Client: What chemical problem does this site on the DUF2867 domain-containing protein from Leeia pose?

Consultant: It mixes aromatic and aliphatic side chains with arginines and histidines, so a binder must cover greasy surface without stranding polar groups. All structures and binding changes here are a model's predictions, not measurements.

Client: The target is: MDRLYPERFPTEATLPARLLQQARYTDAWRLPLQQPALSPPALFLAVFGHRPGWLKGLFQLRNLLVRPFGLATSSRQQLDAQPDPAHCKVGDTLLGWTLYHLSEHELVIGRDNPHLDFRVVIRKQTSPTGTDALFATLCAPHNTAGRAYLRAILPFHRPGFRWLLARAVRAGRL

My starting minibinder is: DEGLMALIFLPALLITIFFEIFFYRKYKKELKKKGKPLPKYKYKPSFDPFFGPFDFSDFEKALQ

Predicted starting complex, target first:
Amino acid sequence: MDRLYPERFPTEATLPARLLQQARYTDAWRLPLQQPALSPPALFLAVFGHRPGWLKGLFQLRNLLVRPFGLATSSRQQLDAQPDPAHCKVGDTLLGWTLYHLSEHELVIGRDNPHLDFRVVIRKQTSPTGTDALFATLCAPHNTAGRAYLRAILPFHRPGFRWLLARAVRAGRL
Amino acid sequence: DEGLMALIFLPALLITIFFEIFFYRKYKKELKKKGKPLPKYKYKPSFDPFFGPFDFSDFEKALQ
């Protein structure tokens, strides 16, 4: 049974105060863990580390479409890399995102860009009924271009984020 | 279900590509106007294309 519960963004998360003040978008989902011993990096990889083949194809399409515009890029193997959750440390790159904070119960990961900063927060919480995980996102645009980008992408991001969580739950990965 | 989500992710990718090209051309023009060299562009794909899989921080630094 798919049990995703909407939640308020955790303001107690280990984030710079400026990101909480500048945020134009937050979203958070709580779910019970069937594997309560999974570490926050393992939870991150359970959701984001199992890319469908069609998504890999979409990134190949992107590379083809941008080539005439001179966007020569090294194709990093970040999407194919499987980092070891037992050896993650702050400053590491996991699936293309920077790890900003890691503890036994919290992971904060994301990227700072000139137009927009984002974070994904994973928090574990134990109660008498079991262990839950909170998966939250935050986006803080810096300028009008960042706000325009966020406005354009949000109708796709919201269902996409929820779908990724639900997919991981259905697959029994967390 | 997977097929439906692929149809949702495709427009999101196209929007991301549009903004990637837009930002790249904007930085390229500004660097040329200031007579500064164009940094090597490093595409950093992530699983979630919605947050901006592109990184222009090296270009921003070069404009300073």

Consultant: It presents a long helix, a loop and a short helix. Edits always concern the binder; three-letter names mean target residues unless marked otherwise.

Client: What about alanine 6 to leucine with phenylalanine 51 to valine?

Consultant: Computed binding holds level, so the starting design stays. Leucine adds Leu58 to its Trp54 contact, while valine gives up Trp97, Thr137 and Cys139. Gain and loss may cancel.

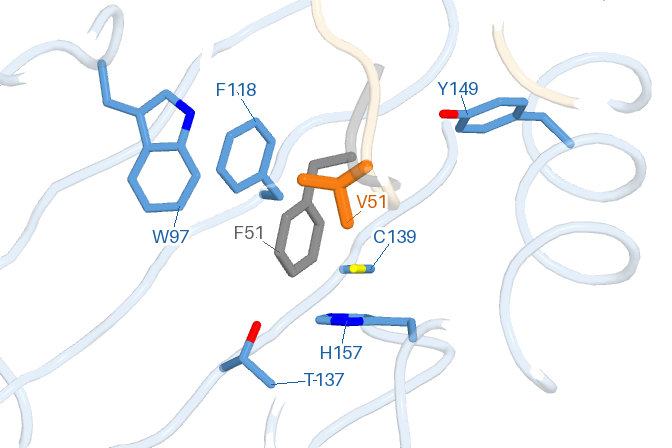
Phenylalanine 51 to valine near Trp97 and Phe118, with the old side chain gray, the new orange and target residues blue. Dashes in these pictures mark polar contacts in a single prediction; the discussion ignores those that don't recur across predictions.

Client: Alanine 6 to valine with isoleucine 15 to tyrosine?

Consultant: This mutant is predicted to bind worse. Valine still meets Trp54, but tyrosine trades Ile153 and Phe156 for Tyr149, suggesting that its ring fits this hydrophobic patch poorly.

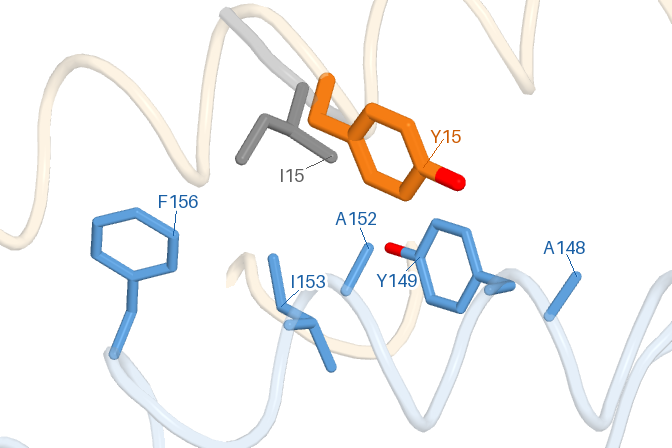
Isoleucine 15 to tyrosine, beside Tyr149, Ile153 and Phe156.

Client: Tyrosine 43 to glutamate with proline 53 to leucine?

Consultant: Predicted binding is essentially unchanged. Glutamate adds a salt bridge to Arg62 and hydrogen bonding to Ser74, while position 53 loses its backbone hydrogen bond to Arg111. Neither edit is kept.

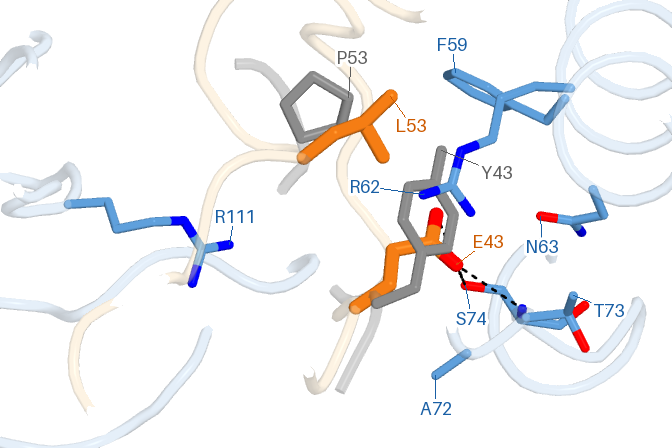
Tyrosine 43 to glutamate and proline 53 to leucine, with Arg62, Ser74 and Arg111.

Client: Lysine 44 to isoleucine with phenylalanine 50 to proline?

Consultant: Computed binding goes up, making this the best design so far. Isoleucine rests on Gly96, removing a positive charge from beside Arg111. Proline keeps Ile153 and His157, though not Phe156. Less repulsion or a stiffer loop could be responsible.

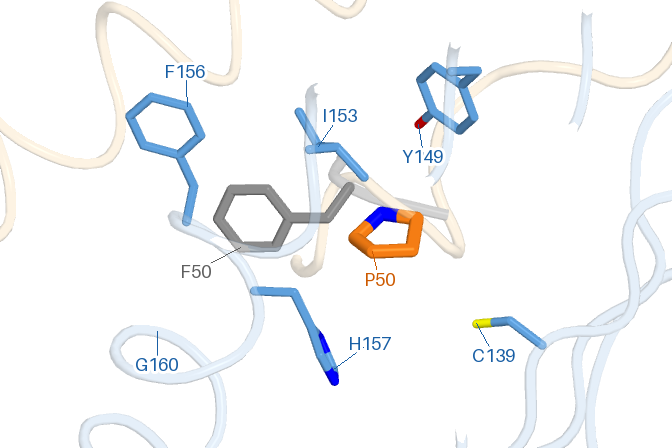
Phenylalanine 50 to proline, near Ile153, Phe156 and His157.

Client: On that design, alanine 12 to asparagine with tyrosine 43 to glutamine?

Consultant: Computed binding goes down. Asparagine puts a polar amide against Phe156, which may be costly, and glutamine replaces ring packing on Arg62 with a hydrogen bond.

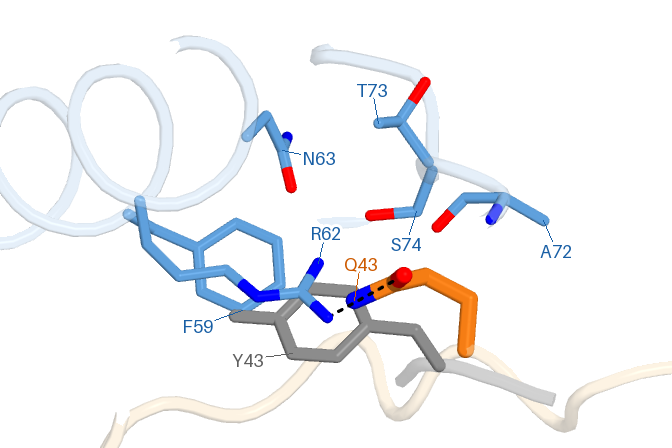
Tyrosine 43 to glutamine, near Arg62, Thr73 and Ser74.

Client: Phenylalanine 9 to serine with glutamate 20 to aspartate?

Consultant: The prediction hardly moves, and neither is kept. Aspartate preserves the Arg62 salt bridge but leaves Leu71, and serine gives up packing on Trp54 and Gly160. New contacts between the binder's Tyr27 and the target's His115 may compensate.

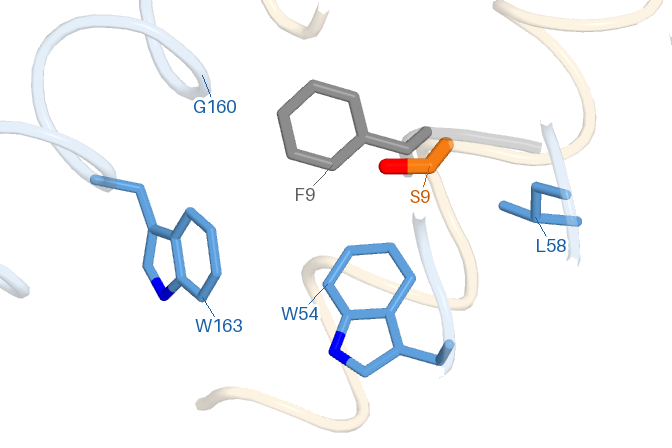
Phenylalanine 9 to serine, near Trp54 and Gly160.

Client: Glycine 52 to aspartate with phenylalanine 54 to proline?

Consultant: The mutant is predicted to bind far worse. Aspartate gains a salt bridge to Arg111, but the loop may need glycine's backbone freedom. Position 54 also loses His115 and its backbone hydrogen bonds to Arg111 and Asn113.

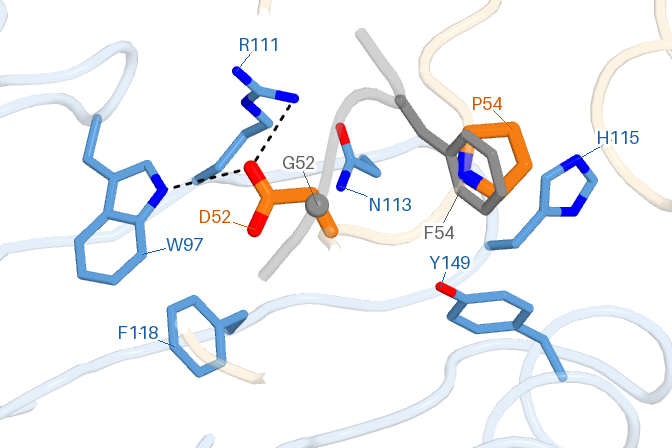
Glycine 52 to aspartate and phenylalanine 54 to proline, with Arg111, Asn113 and His115.

Client: Isoleucine 21, tyrosine 43 and phenylalanine 47 all to leucine, with arginine 25 to methionine?

Consultant: Predicted binding drops. Positions 21 and 25 gain hydrophobic contact around Phe69, whereas 43 leaves Ser74 for Thr73 and 47 leaves Leu164 for Arg51 and Phe59. These exchanges single out no cause.

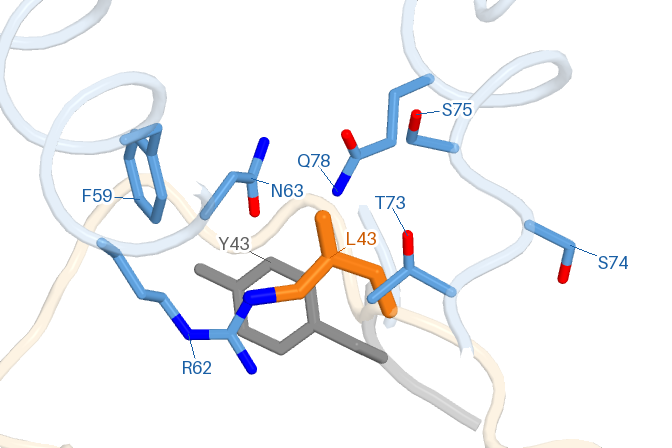
Tyrosine 43 to leucine, beside Arg62, Thr73 and Ser74.

Client: Glutamate 20 to glutamine, proline 49 to valine, proline 53 to phenylalanine and aspartate 55 to alanine?

Consultant: Together they are predicted to bind worse. Phenylalanine reaches Leu116, Phe118 and Cys139, but neutral glutamine forfeits the Arg62 salt bridge, position 49 loses its backbone hydrogen bond to Tyr149, and alanine only brushes Arg111. Those losses may outweigh the added packing.

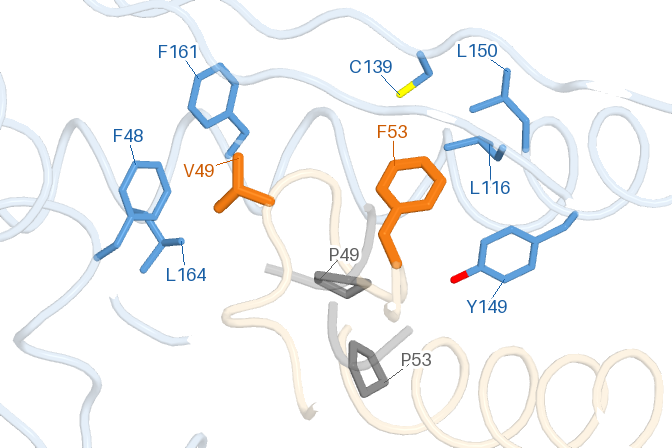
Proline 49 to valine and proline 53 to phenylalanine near Phe48, Leu116 and Tyr149, with the old binder overlaid on the new pose.

Client: Isoleucine 21 to valine with isoleucine 44 to tyrosine?

Consultant: Computed binding stays about the same, so the best design so far stands. The positions still touch Phe69 and Gly96 respectively, and seem tolerant of these size changes.

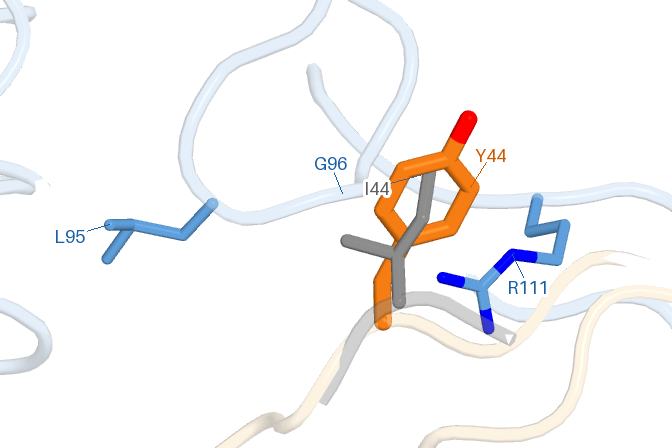
Isoleucine 44 to tyrosine, by Leu95, Gly96 and Arg111.

Client: Serine 57 to phenylalanine with glutamate 60 to methionine?

Consultant: No real change is predicted, and both are set aside. Methionine extends from Pro114 to Asp112 and Asn113, which phenylalanine merely grazes. This polar edge seems to offer hydrophobic groups little.

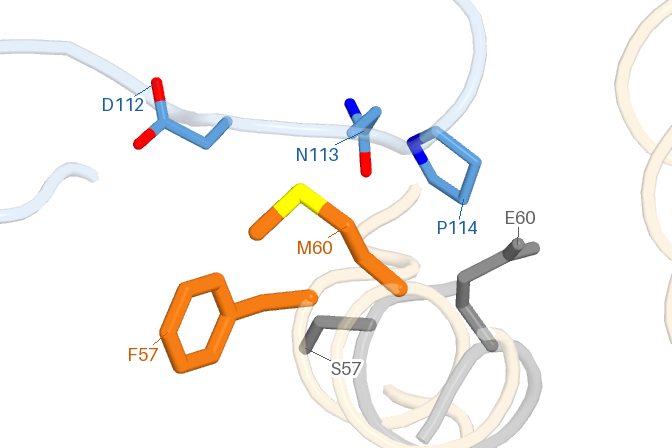
Serine 57 to phenylalanine and glutamate 60 to methionine, along Asp112, Asn113 and Pro114.

Client: Proline 11 to isoleucine with aspartate 48 to tyrosine?

Consultant: This pair is predicted to bind better and is carried forward. Aspartate only hydrogen-bonded to His157. Tyrosine does that too, bonds to the backbone of His157 and Phe161, and nestles among the target's Phe48, Trp97 and Leu164. A ring with a polar tip plausibly suits that pocket, though isoleucine, still on Phe156, may help by regularizing the helix.

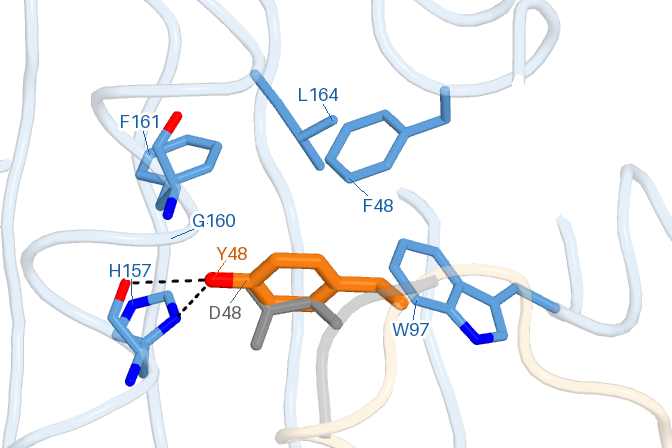
Aspartate 48 to tyrosine, among the target's Phe48, Trp97, His157 and Phe161.

Client: Next, isoleucine 8 to valine with proline 45 to glutamate?

Consultant: Computed binding rises, and both edits stay. Valine keeps Phe156 but releases Pro159. Where proline skimmed the surface, glutamate lies against Phe59 and Leu79, so its longer chain may fill space better.

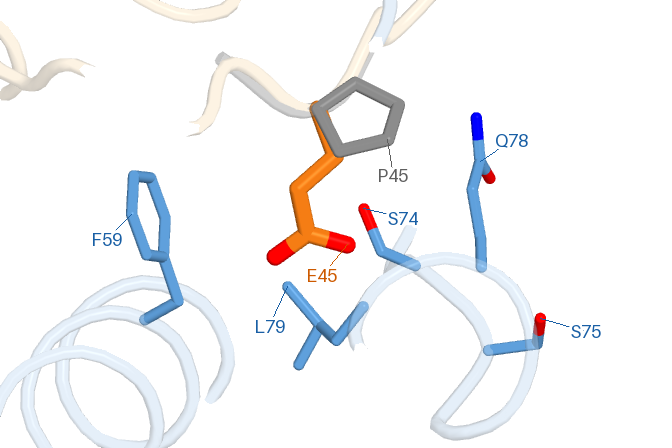
Proline 45 to glutamate, near Phe59, Ser74 and Leu79.

Client: Phenylalanine 23 to leucine, phenylalanine 47 to proline, proline 53 to phenylalanine and phenylalanine 54 to proline?

Consultant: The mutant is predicted to bind better and becomes the best design so far. Leucine keeps His115, and proline 47 sits on Leu95 and Trp97. The new ring at 53 takes over His115 and Tyr149 from position 54. That handover may explain why proline 54 is tolerated here, although no edit is isolated.

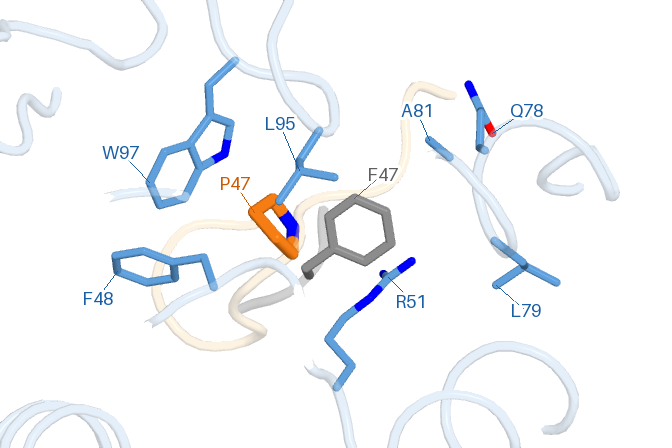
Phenylalanine 47 to proline, by Arg51, Leu95 and Trp97.

Client: Methionine 5 to glutamine, leucine 13 to arginine, serine 46 to aspartate and tyrosine 48 to phenylalanine?

Consultant: Computed binding falls, despite aspartate's new salt bridge to Arg111. Lacking the hydroxyl, position 48 loses its hydrogen bonds and shifts toward Arg51 and Leu55. Glutamine leaves Pro159, and arginine brings positive charge near Arg62. Any of these could contribute.

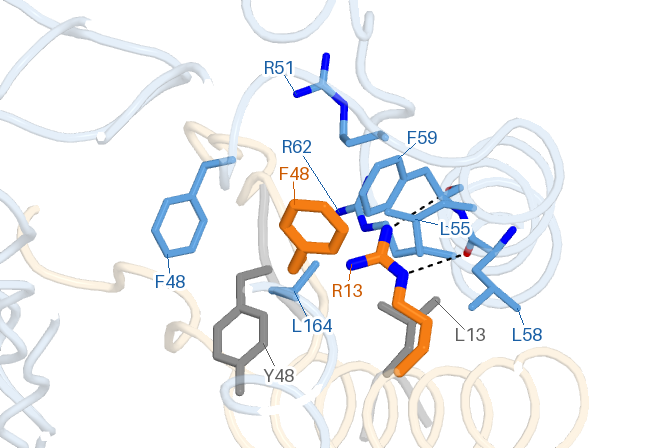
Tyrosine 48 to phenylalanine and leucine 13 to arginine, with the target's Phe48, Leu55 and Arg62.

Client: Leucine 14 to valine with isoleucine 15 to proline?

Consultant: Predicted binding falls sharply. Position 14 had little contact to lose, but 15 abandons Tyr149, Ala152 and Ile153 and scarcely reaches Phe156. Proline probably also distorts the helix.

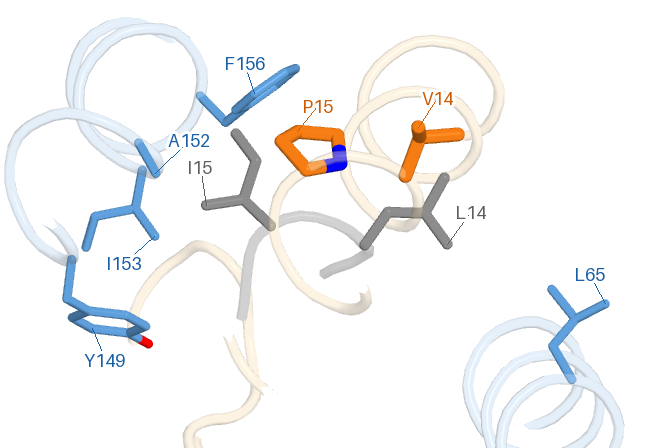
Leucine 14 to valine and isoleucine 15 to proline, with Leu65, Ile153 and Phe156.

Client: Serine 46 to alanine, glycine 52 to aspartate, serine 57 to threonine and phenylalanine 59 to glutamate?

Consultant: This one is predicted to bind much worse, in a shifted pose. Alanine loses the hydrogen bond to Trp97, threonine leaves Pro114, and position 59 still has no stable contact. Aspartate 52 again accompanies a large drop, which casts suspicion on it without isolating it.

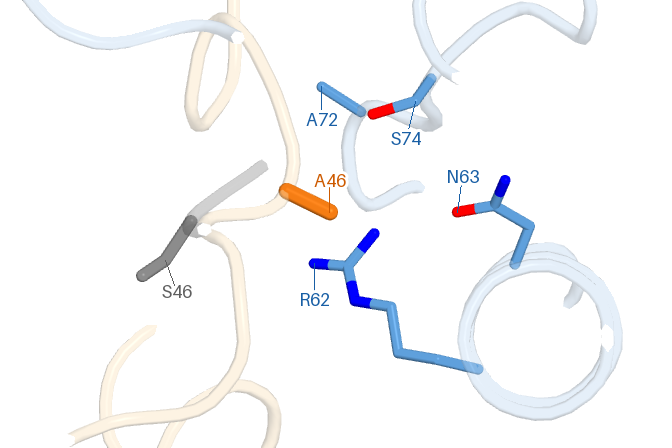
Serine 46 to alanine near Arg62 and Ser74, with the old binder overlaid on the new pose.

Client: Isoleucine 44 to arginine, prolines 47 and 50 to phenylalanine, and phenylalanine 53 to proline?

Consultant: Computed binding goes down steeply. The restored rings touch more of the target, but position 53 loses His115, and arginine sits close to Arg111. Repulsion there would fit the earlier predicted gain when lysine 44 was replaced.

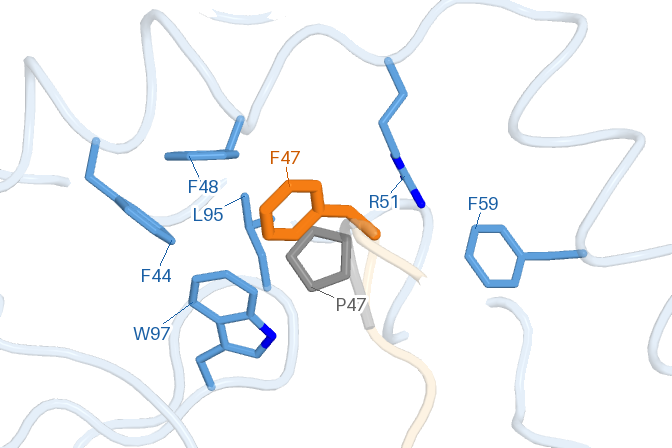
Proline 47 to phenylalanine, among the target's Phe48, Arg51 and Trp97.

Client: Leucine 10 to methionine with phenylalanine 19 to tyrosine?

Consultant: The pair is predicted to bind far worse. Methionine keeps Leu58, tyrosine loses Ala148, and the loop drops hydrogen bonds to Arg111 and Trp97. These contacts don't readily explain so large a fall.

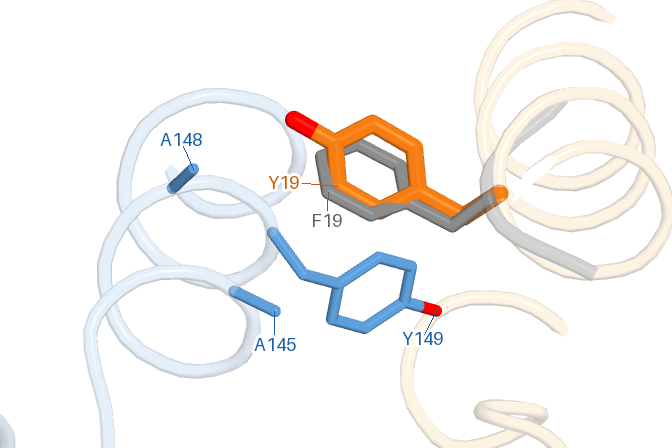
Phenylalanine 19 to tyrosine, beside Ala145, Ala148 and Tyr149.

Client: Which design is best overall?

Consultant: The one that introduced leucine 23, proline 47, phenylalanine 53 and proline 54. It also carries valine 8, isoleucines 11 and 44, glutamate 45, tyrosine 48 and proline 50. Its interface is confidently modelled, and it is predicted to bind far better than the start.

Its sequence is: DEGLMALVFLIALLITIFFEIFLYRKYKKELKKKGKPLPKYKYIESPYPPFGFPDFSDFEKALQ

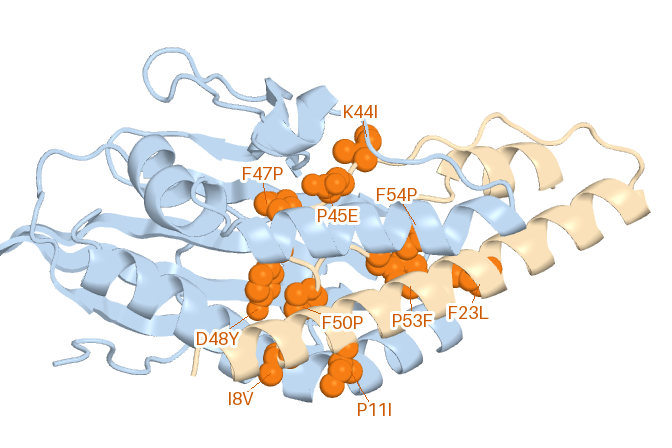
The final complex, target pale blue and binder pale orange, with side chains that differ from the start as orange spheres.

Client: What does this target want from a binder?

Consultant: The predictions favor a hydrophobic helix face, with isoleucine 15 against Ile153 and Phe156, phenylalanine 19 against Ala148 and Tyr149, and an acid at 20 for Arg62. In the loop, they favor an uncharged residue at 44, glutamate 45 along Phe59 and Leu79, serine 46 bonding to Trp97, prolines at 47 and 50, tyrosine 48 bonding to His157, glycine 52, and a ring at 53 or 54 on His115 and Tyr149.

They disfavor positive charge beside Arg111, tyrosine or proline at 15, and aspartate at 52, while extra hydrophobic bulk near Pro114 brings no computed gain. Since edits came in groups, each preference remains an inference.